The target is a bacterial acyltransferase.

Target sequence: MNKVKRLSLLFRGKSLRLWKFISNEHYRSVSYRYFRDCGVVFKGKPKYINYDVDFDLTEPNKIFVGENTVIAKGTVLLTHDFSIECGLVAIGETQPDYEMQFLKEIHIGRDSFIGARSFILPGTIIGNNCIIGSGSVVSGKVPDNSIYAGNPAKFIAHTDEWARRKLKEKEYVKGTCKVK

Starting minibinder sequence: SDDDLPYEVIIEDEDGNITVHPITEEEAQEYFELRKYFEPVEEDDDGYTIYALIRPDGSVAFIMEDKNDPDSIMFLFYDKDGDYEAYYVRKRD

In silico complex, binder last:
């Protein structure tokens, strides 16, 4: 029973990339169901999660993602961090029989965009209407309506103000795939 | 008896319900023969080969084979709405 379910999940995961070539229209539903069954907690259907996003699900139900949120390719979401054990060795405060770790949840709000190849660290809380720039390392709290970028990620602008400037400039174009 | 049959089909539906159906070697070969209607689309570094079939009604089927387990084959059947079932055919014992 458990072996069959593991093989099914493995196979479903391996097939995700192929779905983008077979039916990009269905990719969003198929990938959503896959990541949900892997243990990601969704507060509504995401807009898009790339097939190669690496969710740290050693402990399931520790990563929460809001509705209509995008997580772009190569992003890594970490709930476990054993680096504390290295520090404890350095000060002679190790425990017998166990390695110590940070184990913390990740929360990402609705209507948010996580840029490609970002690292979301244990305990990170990203609010609603947030934009995380590509290649960012994010920890702590990102308030609603905020753009953060960099390593470590820092505040850049409020999402709504940034969007109003871009609307005036009108340098953006329609994407190649209809969403409705 | 069914306990003496050499193969089984294990079926998982989208809700995670699993049923097990012992089958004859002839019935297992019918599943293995379906592979000829599928196109190879990927070989990965873990020794799995993936095949695909896009059907006229918009449904999609996949086969995964493990090079290290020639007596088994796994199918994923997605209907036109993206709901799936998995069929795992394997030799018993």

All structures and effects on binding described here are computed predictions, not measurements.

Does I10→F/I18→G/Y78→W in the binder help or harm binding? It harms predicted binding severely. In the starting design, binder I10 rests against target V4, binder I18 against target M1 and K5, and binder Y78 against target W19 and V30. The variant cannot be placed reliably on the target, so its contacts offer no explanation. The starting design remains the incumbent, the best so far and the basis for the next variant.

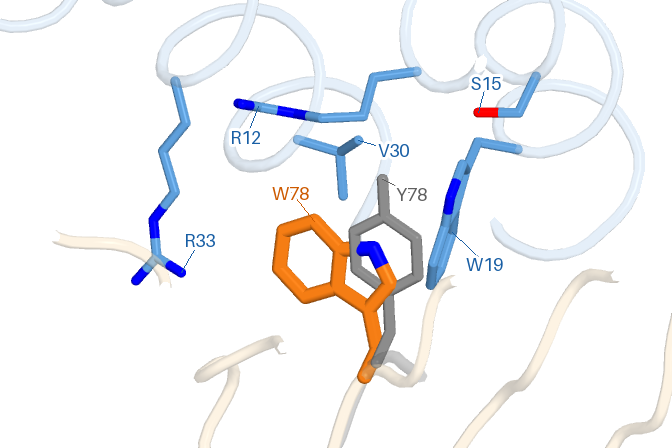
Binder Y78→W near target W19 and V30, with the old side chain gray, the new one orange and target residues blue. In every panel, a dashed line is a polar contact in that particular model; the description keeps to bonds found in a majority of the models.

Does L76→S/K80→P leave binding unchanged? No, predicted binding goes down. Binder L76 normally lies against target F11 and R12, while binder K80 makes a backbone hydrogen bond to target H26. Serine offers less nonpolar surface and proline restricts the backbone, so either could be responsible, but the variant's position is too uncertain to tell.

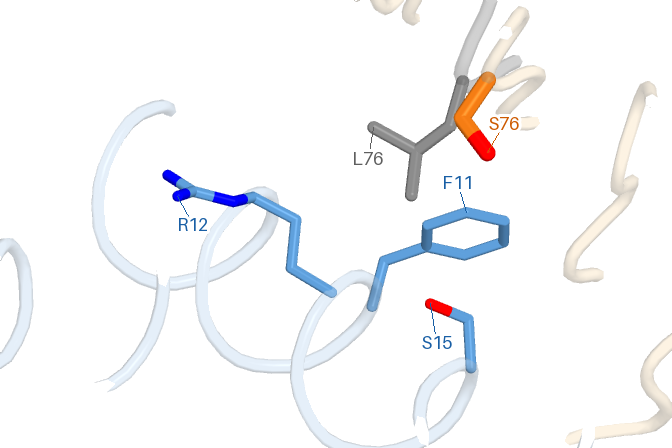
Binder L76→S beside target F11, R12 and S15.

Does E12→F/E14→A/R55→K leave affinity intact? No, modelled affinity drops. Binder F12 lies against target K5 and S8, giving up the glutamate's hydrogen bond to S8, and binder I18 loses touch with target K5. Neither A14 nor K55 of the binder makes a lasting contact. A ring may suit this polar spot poorly, though its effect is not isolated.

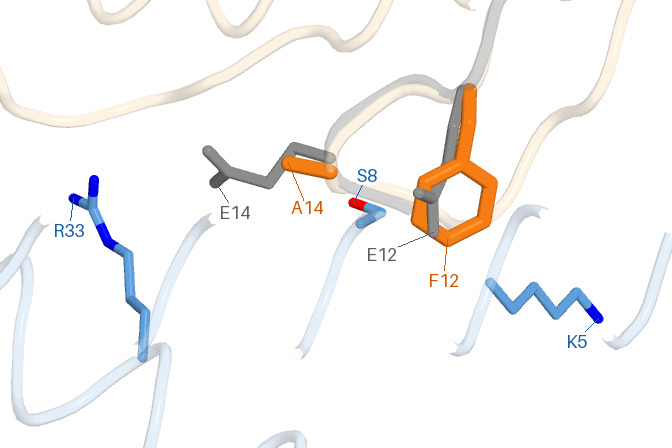
Binder E12→F/E14→A with target K5, S8 and R33.

If M64→Y/M74→L were made, would binding suffer? Yes, it is predicted to suffer. Binder Y64 keeps the methionine's contact with target F11 and adds hydrogen bonds to the target backbone at F11 and S15. Binder position 74, however, keeps target F11 but loses L7 and S8. Binder Y48 trades target L10 and K14 for F11, and binder I50 also loses target K14. The flexible methionines may fit this helical surface better.

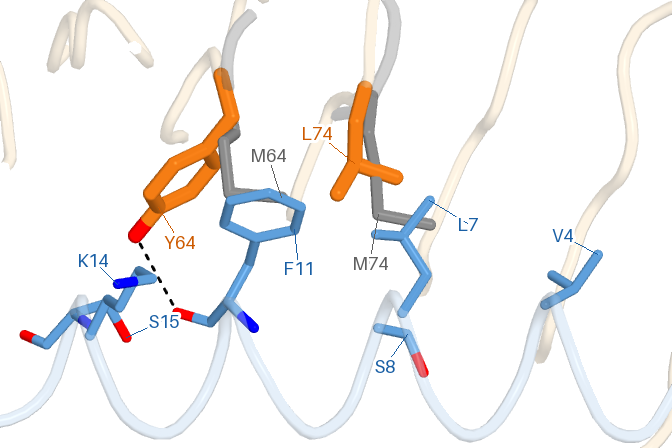
Binder M64→Y/M74→L with target L7, S8, F11 and S15.

Could L76→A/K80→E/Y84→F cost the binder some of its grip? No, the predicted grip stays about as before, although the binder sits differently. Binder A76 retains target F11 but loses R12, and binder position 80 gives up its hydrogen bond to target H26. Binder F84, lacking tyrosine's hydroxyl, meets target F11 and K14 instead of hydrogen bonding to R12. With no clear gain, the incumbent stays.

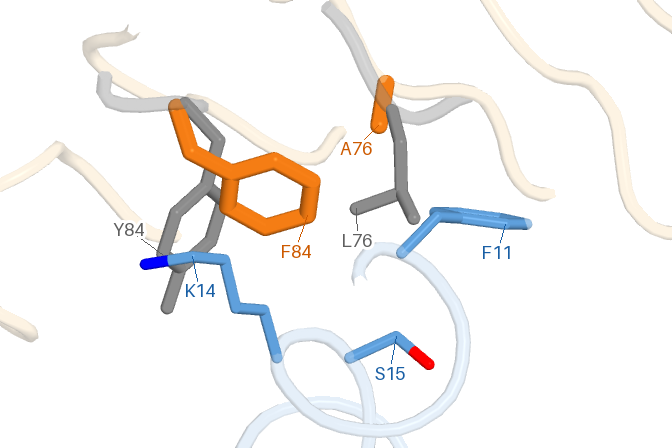
Binder L76→A/Y84→F near target F11 and K14, with the old binder laid onto the new pose.

Does E14→V/G82→D help or harm binding? It helps predicted binding, and this variant becomes the incumbent. Binder G82 offers only a backbone hydrogen bond to target R33. Aspartate keeps it, hydrogen bonds to target H26 and S29, and nestles against both and V30. Binder D81 gains a backbone hydrogen bond to target R33, while binder K80 loses its bond to target H26. Binder position 14 gives up a glancing contact with target R33. Filling the space beside the glycine plausibly helps, but the valine may contribute too.

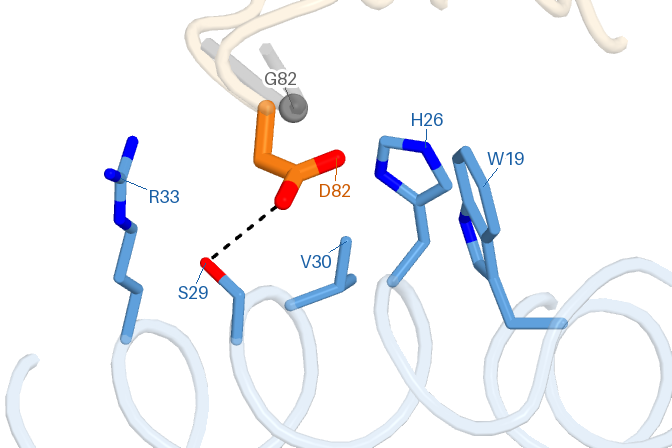
Binder G82→D among target H26, S29, V30 and R33.

Does G16→D/I50→Y/D81→T leave affinity intact? No, computed affinity drops. Binder D16 replaces a backbone hydrogen bond to target K5 with a salt bridge, binder Y50 reaches target F11 as well as K14, and binder T81 preserves the backbone bond to target R33. Meanwhile, binder I18 swaps target K5 for M1, and binder Y48 loses target K14. The larger side chains may gain contacts at their neighbours' expense.

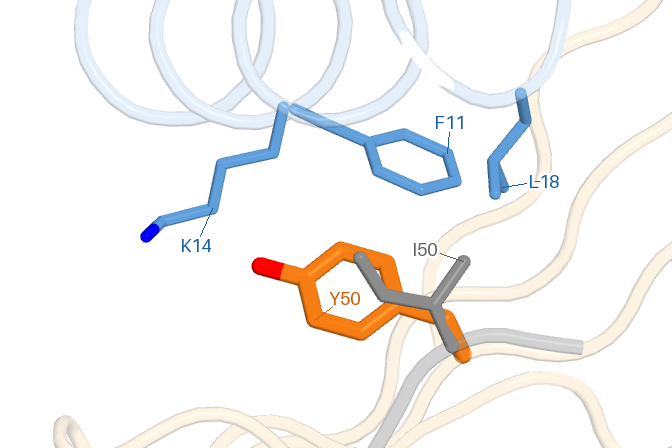
Binder I50→Y beside target F11, K14 and L18.

If E42→K/I50→L/Y78→V were made, would binding suffer? Yes, predicted binding would suffer greatly. In the incumbent, binder E42 forms a salt bridge with target R17, binder I50 touches target K14, and binder Y78 covers target W19 and V30. Lysine could repel the arginine, and valine has much less reach than tyrosine. Both ideas are conjecture, since no dependable arrangement emerges for this variant.

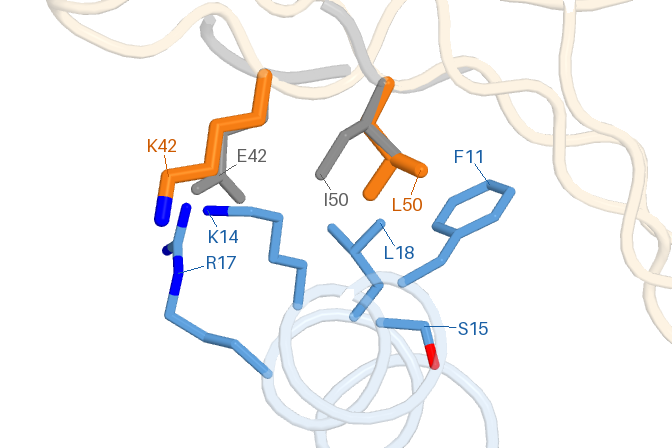
Binder E42→K/I50→L near target K14, R17 and L18, with the variant laid onto the earlier design's pose.

Could V14→E/D82→L cost the binder some of its grip? Yes, the modelled grip loosens sharply. Binder E14 again grazes target R33. Binder L82 keeps the backbone bond to target R33 and lies against W19, H26 and V30, but cannot make aspartate's hydrogen bonds to H26 and S29. That loss may matter, yet these contacts do not establish which substitution causes so large a fall.

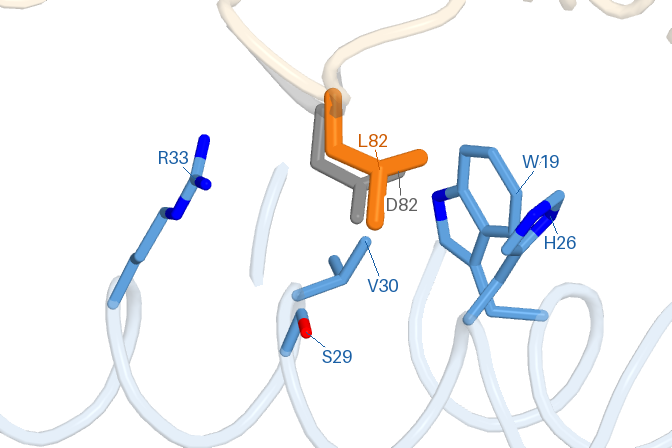
Binder D82→L among target W19, H26, S29, V30 and R33.

Does F75→L/D82→L/A86→F help or harm binding? It helps in the prediction, and all three substitutions pass into the new incumbent. Where binder A86 only brushes target S8, F86 spreads across target V4, L7, S8 and F11. Binder M74 cedes target L7 and S8, and binder I18 gains target V4. Binder position 75 hardly meets target F11 before or after. Binder L82 makes the same contacts as in the previous variant, so the opposite outcome probably comes from the accompanying substitutions. The new ring on a largely nonpolar patch is the likeliest contributor, though it is not tested alone.

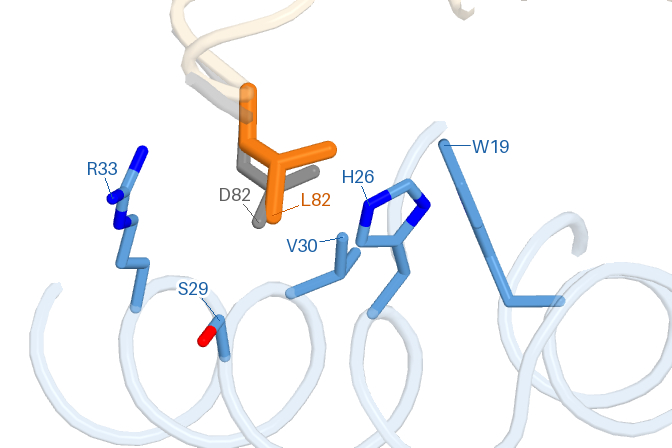
Binder D82→L with target W19, H26, V30 and R33.

Does D46→S/Y78→Q leave binding unchanged? No, predicted binding goes down steeply. Uncharged serine at binder position 46 forfeits the salt bridge to target K14. Binder Q78 still touches target W19 and adds a hydrogen bond to it, but loses V30. The new bond apparently cannot make up for the missing charge pair and aromatic surface together.

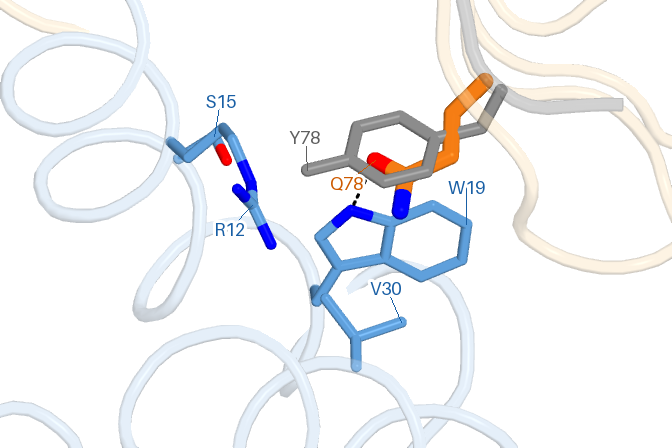
Binder Y78→Q beside target W19 and V30.

Does F62→P/D81→E leave affinity intact? No, expected affinity drops a long way. Binder F62 spans target F11, S15, L18, W19 and I22, whereas proline misses the last two and may also distort its strand. Binder I54 loses target I22, and binder V60 loses target W19. Binder E81 only skims target R33, without the earlier backbone bond. Erosion of the hydrophobic centre is a plausible cause.

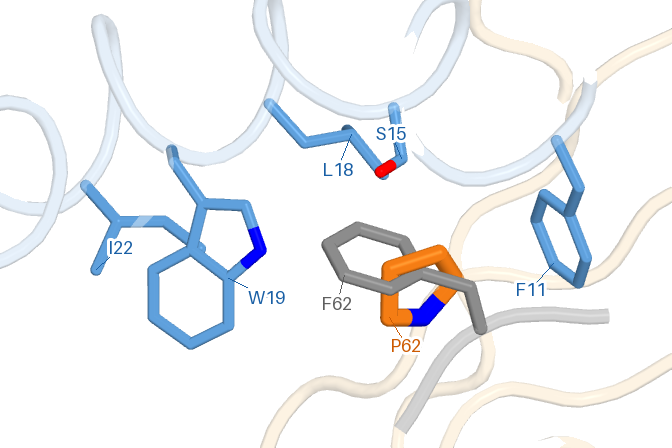
Binder F62→P facing target F11, S15, L18, W19 and I22.

If M64→E/F86→L were made, would binding suffer? Yes, it is predicted to suffer badly. The binder adopts another pose, in which its position 64 goes from touching target F11 and K14 to touching F11 and W19, with a hydrogen bond to W19. Binder L86 meets target F11 and S15, abandoning V4, L7 and S8. A charge beside nonpolar residues, the loss of the ring, or both may be responsible.

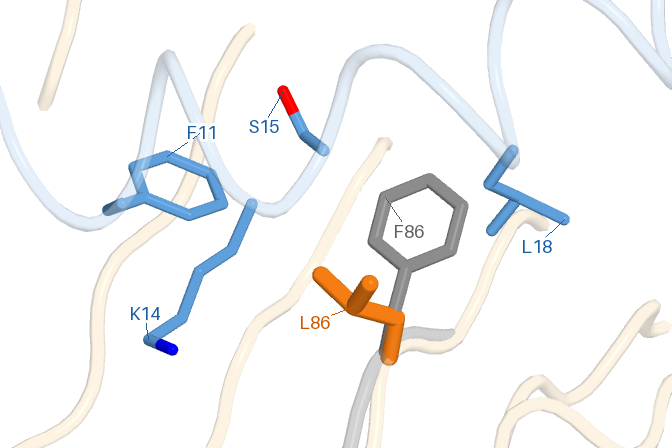
Binder F86→L near target F11 and S15, with the old binder laid onto the new pose.

Could I54→E/Y78→F cost the binder some of its grip? Yes, the computed grip loosens greatly. The binder shifts, and its position 54 leaves target I22 for faint contact with K3 and V4. Binder position 78 leaves target W19 and V30 for L10. Glutamate is probably a poor partner for the target's isoleucine, though the missing tyrosine hydroxyl could also matter.

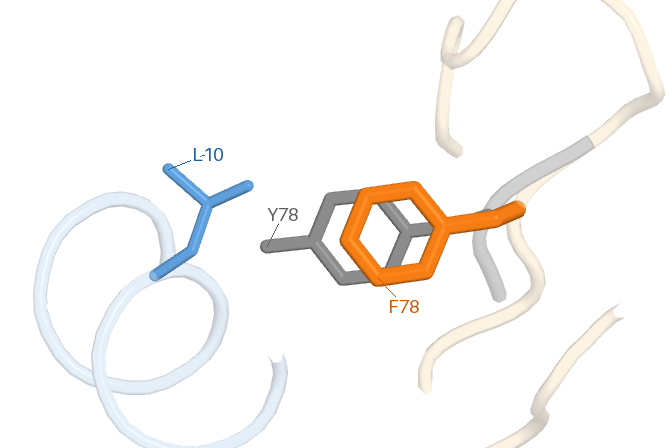
Binder Y78→F beside target L10, with the old binder laid onto the new pose.

Does L76→Y/F86→L help or harm binding? It harms predicted binding. In an altered pose, binder Y76 keeps target F11 but exchanges R12 for K14, and binder L86 again meets target F11 and S15, losing V4, L7 and S8. Both variants carrying L86 change pose, which suggests, without proving, that binder F86 helps hold the alignment.

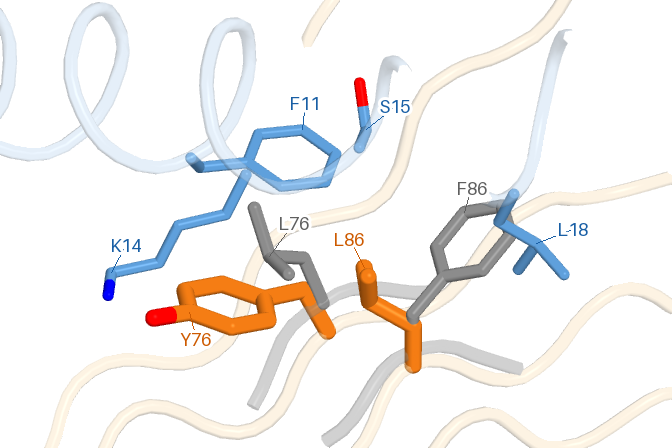
Binder L76→Y/F86→L near target F11, K14 and S15, with the old binder laid onto the new pose.

The best design overall carries E14→V/F75→L/G82→L/A86→F relative to the start. It is predicted to bind far better than the starting design, with a confidently modelled interface.

Final sequence: SDDDLPYEVIIEDVDGNITVHPITEEEAQEYFELRKYFEPVEEDDDGYTIYALIRPDGSVAFIMEDKNDPDSIMLLFYDKDLDYEFYYVRKRD

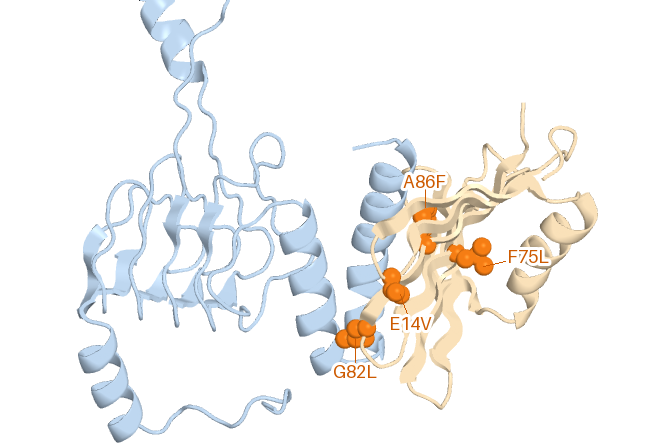
The whole final complex, with the target pale blue, the binder pale orange and side chains that differ from the start as orange spheres.

The predictions favor a binder whose strands lay nonpolar side chains against the target's helices. Binder F62 sits at the centre, with V41, I50, I54 and V60 helping to cover target L18, W19 and I22. Binder M64, M74 and L76 surround target F11, and an aromatic ring at binder position 86 extends the coverage to target V4 and L7. Tyrosine appears preferred at binder position 78, since every variant replacing it fares far worse, although none changes it alone. At binder position 82, aspartate and leucine each feature in an improvement, and both reach target H26 and V30 while keeping the backbone bond to R33.

Around this centre, the favored design answers the target's positive charges with acidic side chains: binder E12 pairs with target K5, E42 with target R17, D44 and D46 with target K14, and D83 with target R33. Because substitutions always come in groups, the cautions are inferences. The predictions discourage removing or reversing those acidic charges, putting charge at binder positions 54 or 64, shrinking the rings at 62, 78 or 86, introducing proline at the interface, and trading broad nonpolar contact for extra hydrogen bonds.